# Designing a minibinder against a loop of an Aeromicrobium DUF306 protein

The target was a DUF306 domain-containing protein from Aeromicrobium: MVVALVVGTALAVGGCQGGSSHPAPSASSSPPTAHDATRAEVVGLWTAGRSSSRLPVQVELRADGGVSGSDGCNSFSGRRWSLDGDRVRLRGAPLTSLVACSTVPGQWLSESSSFRVEEGRLVALDRRHEPLGSLSRTSS

The starting design was a minibinder of 67 residues: SDFEKIKKFFKSKGFNPGPGYKQVFDEVKKENPGKSPKEIYELFYKRLEKKSPPEQLKILREFIELQ

Folding the sequences together gives this model.
């Protein structure tokens, strides 16, 4: 008594006629797909670390649209973020603390006007969309 | 510029003013047209007095006394 399920010999028959062995060629061979950023991808705390600096180098993109963080020397807040294609756009004038430090390891973060989300990293961009530095999600 | 003199003085003491320093200085200058540089420096000091660490305020006071 063998299962009539031998019909599972849908062998080659079901092997798609005209099957190119490749998946759909809509893969345009471009670099890892740039896609629209989503809120789930961007909300949270992103860091580039903290050496002997006064404050960490980090930015928080809050679920309420707020932006806060620090550049190693000064804290900043008061900007808001929004999604713009594959980028996070910053708007508003920052409110900053008023300290002068011997080193400012995250000055590039203070100079950023937008971010791009790339494979779980947040790449800081200047006004010309040139990369200034990058941040990773904090891992506890 | 007047702020660049402040920045150079701070750097000579081993400190880099953050971008907020320039932002505040520019606001003070815009609010007080026609004031002399030393008058602007004093107003800038007053604006920072409760916001900046005492060490930085001492550096700024020293700068102003040299003007």
């Amino acid at each position: 008594m063998v299962v009539a399920l031998v019909v599972g010999t849908a062998l080659a028959v079901g092997g798609c006629q005209g099957g190119s062995s490749h998946p759909a060629p809509s893969a345009s061979s471009s670099p890892p797909t740039a896609h629209d950023a989503t809120r789930a991808e961007v909300v949270g705390l992103w860091t580039a670390g903290r050496s002997s600096s006064r404050l960490p180098v980090q930015v928080e993109l809050r679920a309420d649209g707020g932006v806060s963080g620090s550049d190693g020397c000064n804290s900043f807040s008061g900007r808001r973020w929004s999604l713009d294609g594959d980028r996070v756009r910053l708007r508003g004038a920052p409110l900053t603390s008023l300290v002068a430090c011997s080193t400012v390891p995250g000055q590039w973060l203070s100079e950023s006007s937008s971010f791009r989300v790339e494979e779980g990293r947040l790449v800081a961009l200047d006004r010309r969309h040139e990369p200034l530095g990058s941040l990773s999600r904090t891992s506890s | 510029s007047d702020f660049e003199k402040i920045k150079k003085f701070f750097k000579s003491k081993g400190f880099n003013p953050g971008p907020g320093y320039k932002q505040v200085f520019d606001e003070v200058k815009k609010e007080n047209p026609g004031k002399s540089p030393k008058e602007i420096y004093e107003l800038f000091y007053k604006r920072l007095e409760k916001k900046s660490p005492p060490e930085q305020l001492k550096i700024l006071r020293e700068f102003i006394e040299l003007q």

The site on the target was mostly loop, centered on L98, V99, A100, C101 and S102, with D71, P94, T96 and the helical S110 nearby. This stretch offered a binder both nonpolar side chains to cover and backbone groups to hydrogen-bond with.

All structures and binding changes described here were computed, not measured. Each mutant was made from the best design so far, the incumbent, and compared with it. Every swap was in the binder, and residues numbered above 67 always belong to the target.

## Helix 2 and the surroundings of target L98

The first mutant carried Q23->M, and its predicted affinity showed no real departure from the incumbent's. Q23, in binder helix 2, had only grazed target P94, whereas methionine rested against it. A flexible nonpolar chain suits a proline ring, but this added contact apparently counted for little, and the starting design stayed.

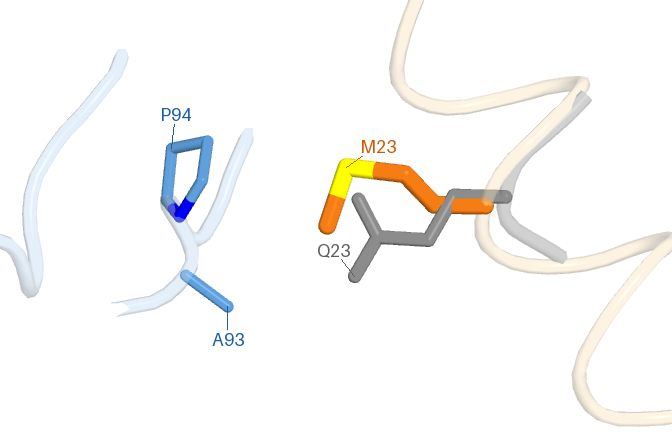
Q23->M near target A93 and P94, with the old side chain gray, the new one orange and the target's residues blue. Dashes in these pictures mark polar contacts in a single prediction; the discussion ignores those that don't recur across predictions.

After Q23->T, L48->M and S52->L, the binder was predicted to hold the target more loosely. Q23 had skimmed P94, L48 in helix 3 had lain against L98, and the loop residue S52 had hydrogen-bonded to the L98 backbone. The mutant could not be placed reliably, so its new contacts were unknown. Leucine has no hydroxyl for such a bond, a possible cost, though no swap could be singled out.

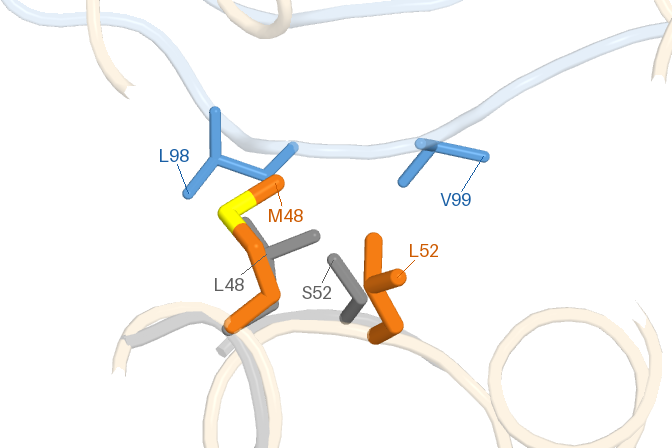
S52->L and L48->M near target L98 and V99, with the mutant laid onto the earlier design's pose.

With G18->A, Q23->E and S52->N, predicted binding deteriorated, and the binding geometry became uncertain. The backbone of binder G18 had hydrogen-bonded to that of target V99. Glycine allows close approaches and loop shapes that even alanine can hinder. However, the mutant also put a charge near P94 and changed the serine that bonded to L98, so the cause remained open.

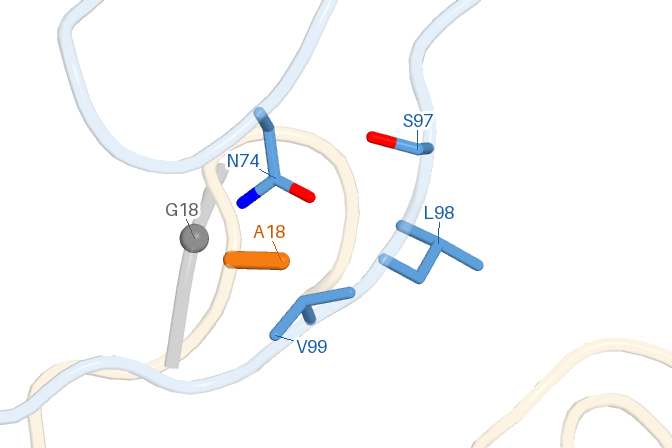
G18->A near target N74, S97, L98 and V99.

## The loop beside target V99 and the start of helix 4

For P53->L, the modeled consequence for complex formation was a loss. P53, in the loop before binder helix 4, had sat against target V99, and the leucine mutant had no dependable placement. Leucine is nonpolar too, so the proline probably supplied something more, such as a compact shape or a restrained backbone.

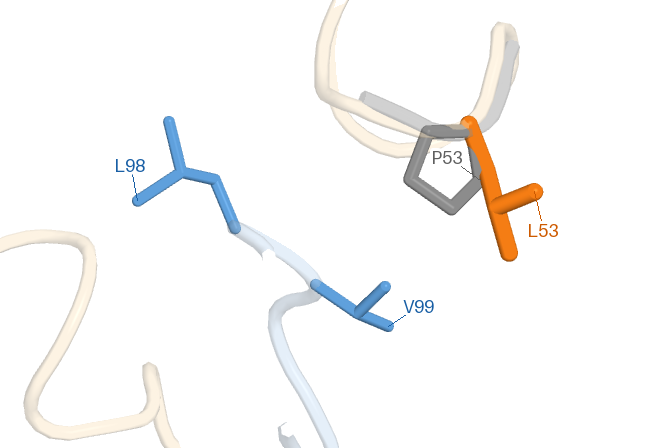
P53->L near target L98 and V99.

When P53->F was modeled, the complex was destabilized. The proline's contact with V99 again gave way to an uncertain arrangement. Both replacements were larger and freed the backbone, which suggested that extra hydrophobic surface could not stand in for the proline ring.

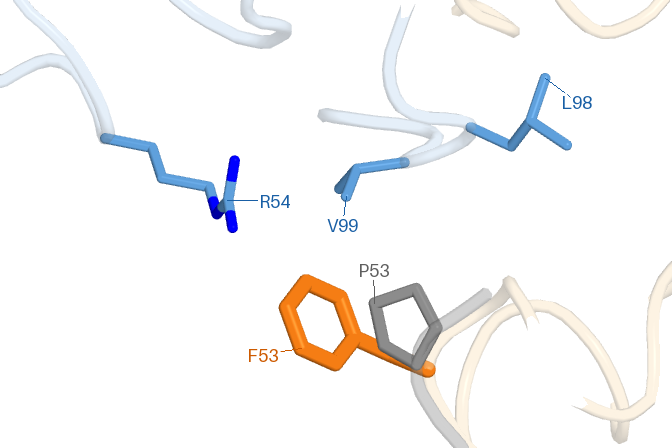
P53->F near target R54, L98 and V99.

For Q56->K, predicted affinity declined from the incumbent's. Q56, in helix 4, had touched target A100 and hydrogen-bonded to its backbone, while the lysine's contacts could not be established. Lysine can donate hydrogen bonds, but its charge may have been costly beside the nonpolar V99 and A100.

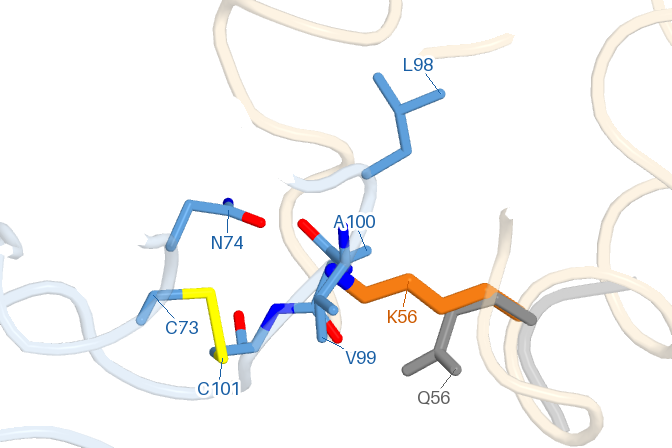
Q56->K near target L98, V99, A100 and C101, with the mutant superimposed on the earlier design's pose.

After Q23->F, S52->E and Q56->W, the expected hold on the target was looser, and no trustworthy pose emerged. The swaps replaced the light touch on P94 and the side chains that bonded to the L98 and A100 backbone. A carboxylate cannot donate a hydrogen bond as serine does, and tryptophan needs far more room than glutamine. Either could have mattered.

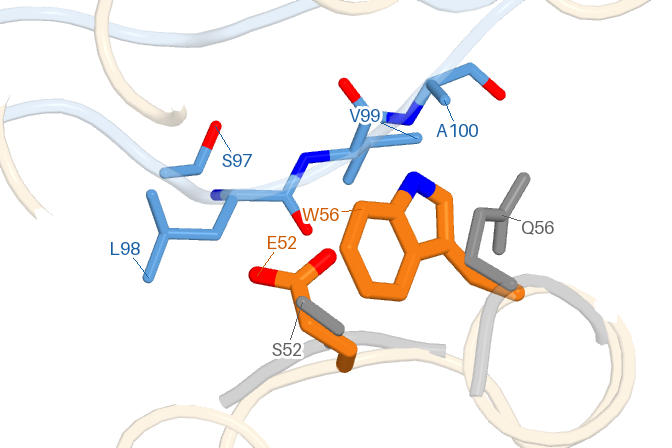
Q56->W and S52->E near target L98, V99 and A100, with the mutant overlaid on the earlier design's pose.

## The rim near target S110 and the residues facing A100 and C101

With P19->R, computed binding worsened. P19, at the start of binder helix 2, had merely brushed target S110, and the arginine mutant's position was unresolved. So faint a contact did not explain the result. Proline may instead have helped shape the turn that presented binder G18 to V99.

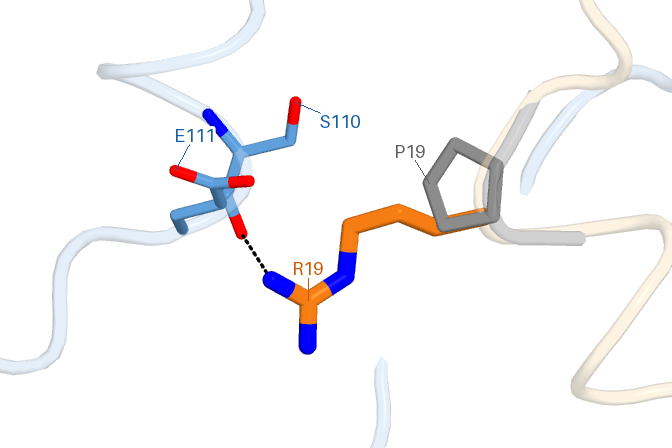
P19->R near target S110 and E111.

The swaps F15->H, V24->I and L48->A together brought a predicted loss in complex formation. The binder's loop residue F15 had covered A100 and C101, while V24 and L48 had flanked L98. No reliable new contacts were available. The mutant made one nonpolar contact more polar and reshaped the walls around L98, and those effects could not be separated.

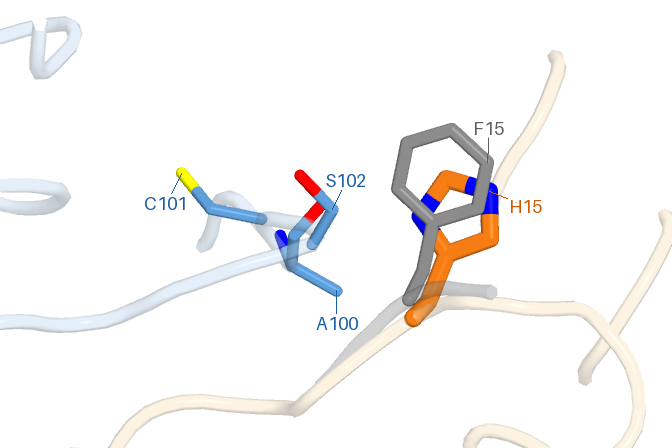
F15->H near target A100, C101 and S102.

When F15->Q was modeled alone, the complex became less stable and its geometry unclear. An amide had replaced the ring that lay over A100 and C101. The likely lesson was that this patch of target preferred nonpolar cover, which also fitted the histidine mutant.

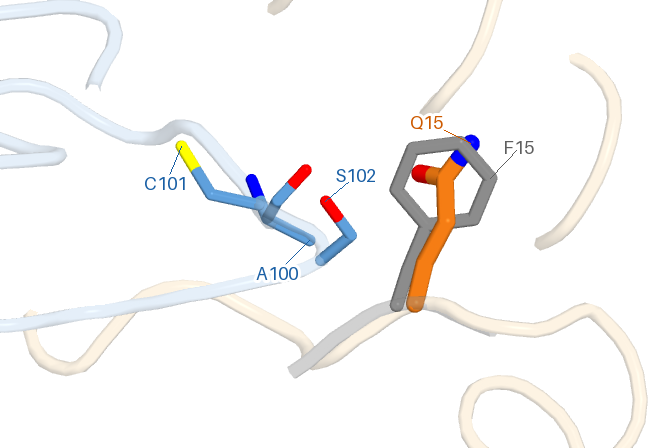
F15->Q near target A100, C101 and S102, with the mutant laid onto the earlier design's pose.

For F10->Q, N16->R and L48->F, predicted affinity fell, with no credible placement on the target. F10, in binder helix 1, had contacted A100, and L48 had contacted L98. The loop residue N16 had paired backbone to backbone with C101 and also hydrogen-bonded to the main chain of C101 and S102. Arginine might have lacked the short reach those bonds needed, but it came with a polar swap at 10 and a bulky one at 48.

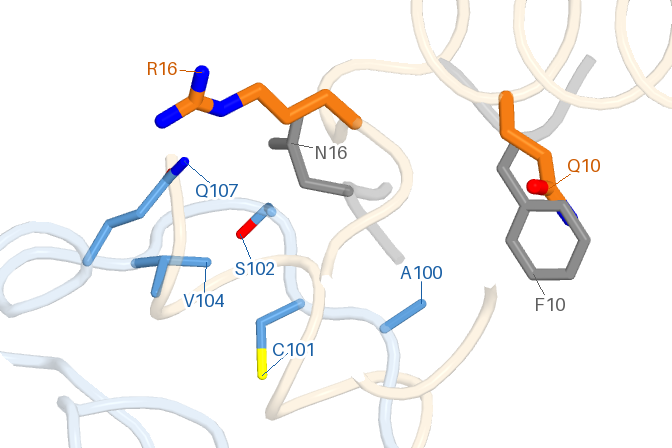
N16->R and F10->Q near target A100, C101 and S102, with the mutant superimposed on the earlier design's pose.

## Helices 2 and 4 along the target's L98 to A100 stretch

After Q56->H, the binder was predicted to hold the target far more tightly, and this mutant became the incumbent. Histidine kept glutamine's contact with A100 and the hydrogen bond to its backbone, and it also reached V99. Elsewhere, binder F15 lost touch with C101. A compact, often neutral ring can donate a hydrogen bond while lying against nonpolar groups, which may explain why it fared differently from lysine.

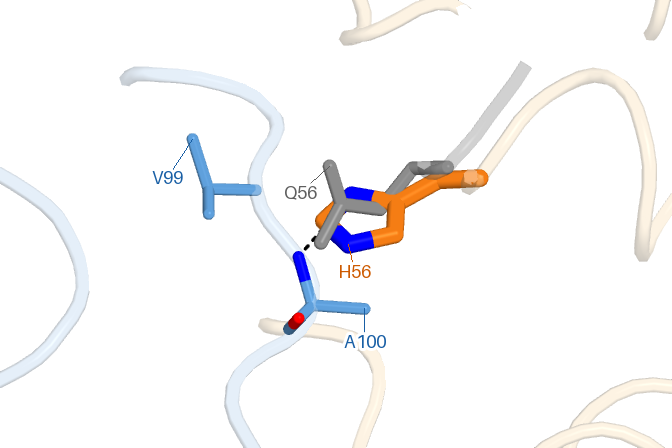
Q56->H near target V99 and A100.

With Y21->F, predicted binding deteriorated sharply. In the new incumbent, Y21 of helix 2 lay against L98 and V99 and hydrogen-bonded to the L98 backbone. The phenylalanine mutant could not be positioned with confidence. Since the swap removed only the hydroxyl, that group's bond was probably an important anchor.

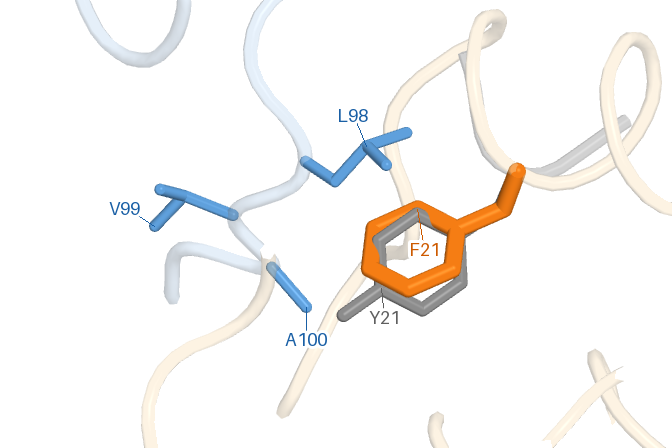
Y21->F near target L98, V99 and A100.

For Y21->M, L48->Y and H56->Y, the computed consequence was a large loss, with the pose left in doubt. Methionine lacked the ring and hydroxyl that Y21 had offered L98 and V99. The tyrosines added bulk where L48 had met L98 and where H56 had met V99 and A100. The result agreed with a need for tyrosine at 21 without isolating it.

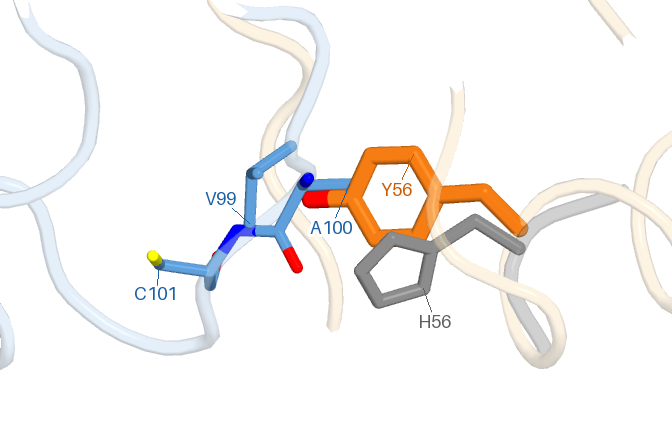
H56->Y near target V99, A100 and C101, with the mutant overlaid on the earlier design's pose.

When G20->H was modeled, the complex was strongly destabilized. G20, in helix 2, had made only glancing contact with T96 and L98, and the mutant's contacts were undetermined. Glycine may have been valuable for the space it left, with a histidine ring crowding the target loop.

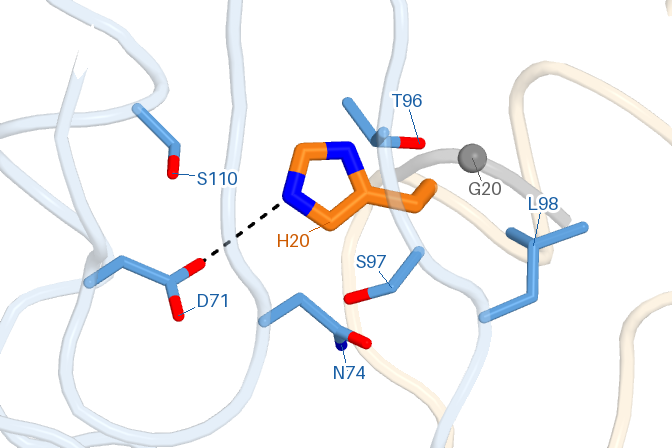
G20->H near target D71, T96, L98 and S110.

For P19->Y, K51->V and P53->Q, predicted affinity dropped steeply, and no convincing pose remained. P19 had skimmed D71 and S110, the loop residue K51 had leaned on L98, and P53 had met V99. Both prolines had already proved sensitive to single swaps, so this mutant said little about K51 itself.

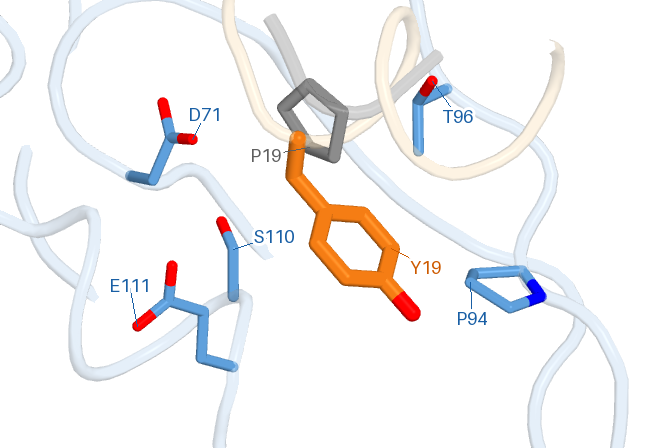
P19->Y near target D71, T96 and S110.

## The nonpolar cover over target L98, A100 and C101

After F10->Y, F15->L and E42->K, the predicted hold on the target was tighter, and all three swaps entered the incumbent. Y10 contacted A100 as phenylalanine had. L15 kept the A100 contact and regained the one with C101. Position 42, in helix 3, made no lasting contact with the target before or after. Leucine plausibly fitted the patch while staying nonpolar, unlike glutamine or histidine, but the credit belonged to the three swaps as a group.

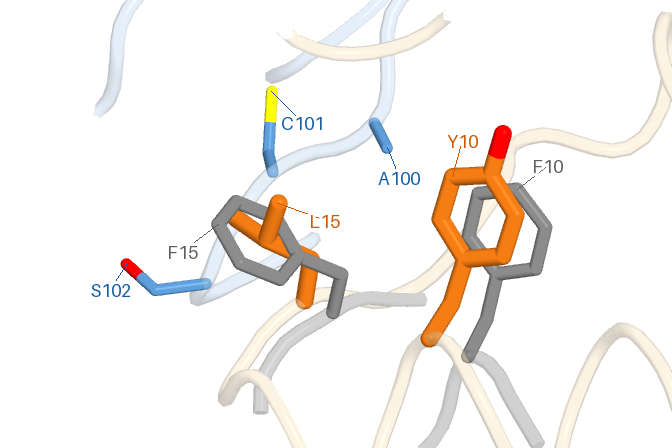
F15->L and F10->Y near target A100, C101 and S102.

With L48->F alone, modeled binding became much weaker. Phenylalanine still touched L98, as leucine had, but binder Y21 lost its hydrogen bond to the L98 backbone. The larger ring may have shifted the fit enough to break that bond, echoing Y21->F. Keeping a local contact was therefore no guarantee that its neighbors would survive.

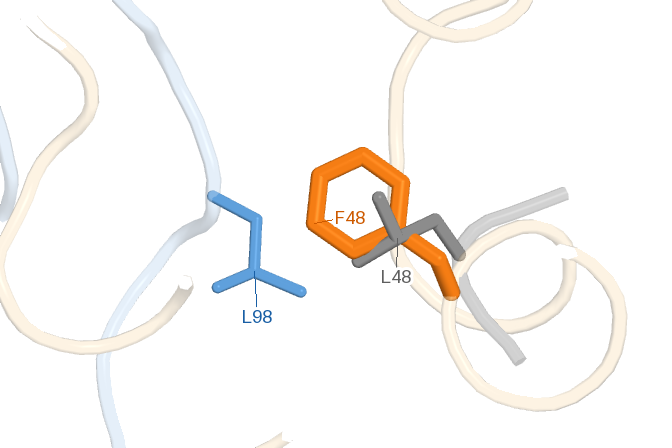
L48->F near target L98.

For H56->Q, the predicted consequence was a gain, and the mutant became the incumbent. The restored glutamine kept the A100 contact and backbone hydrogen bond but gave up histidine's contact with V99, so its own contacts did not explain the improvement. In this complex, Y21 also bonded to the A100 backbone and Q23 to that of P94. Since histidine had been favored earlier, the preference at 56 apparently depended on the swaps made in between.

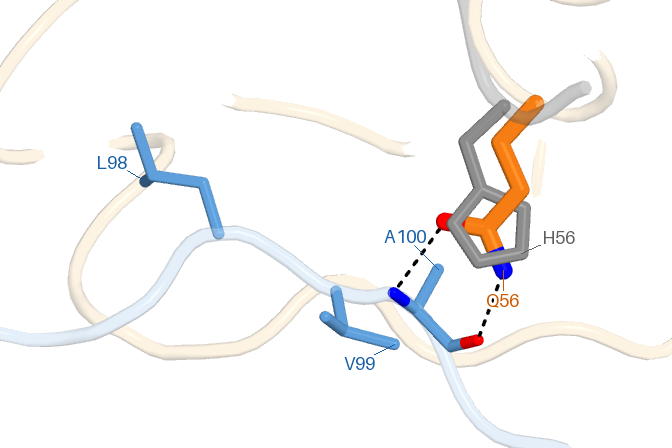
H56->Q near target L98, V99 and A100.

## What the target wants from a binder

The best design overall carried F10->Y, F15->L and E42->K, with position 56 back at glutamine: SDFEKIKKFYKSKGLNPGPGYKQVFDEVKKENPGKSPKEIYKLFYKRLEKKSPPEQLKILREFIELQ

Its interface was modeled with confidence, and its predicted binding was far better than that of the starting design.

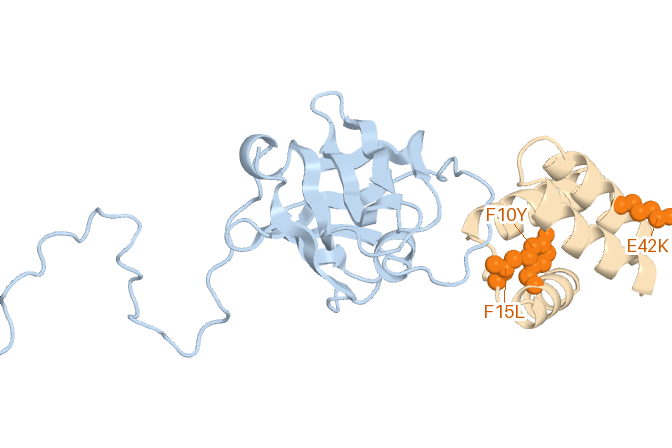
The whole final complex, with the target pale blue, the binder pale orange and the side chains that differ from the start as orange spheres.

The predictions favored a binder that enclosed the nonpolar side chains of target L98 to C101 while hydrogen-bonding to the loop's backbone. Around L98, that meant tyrosine at binder position 21 and leucine at 48, supported by V24, K51 and S52. Proline at 53 suited V99. Over A100 and C101, the favored cover was an aromatic ring at 10 and a nonpolar side chain at 15, best seen as tyrosine and leucine together with K42. Position 56 called for a modest, neutral hydrogen-bond donor, glutamine or histidine according to context. N16 and S52 supplied further bonds to the target backbone, although neither was tested alone.

The predictions argued against removing the Y21 hydroxyl, adding bulk at 20 or 48, replacing the proline at 19 or 53, making 15 polar, or putting lysine at 56. Extra nonpolar contact with P94 from position 23 brought no clear benefit.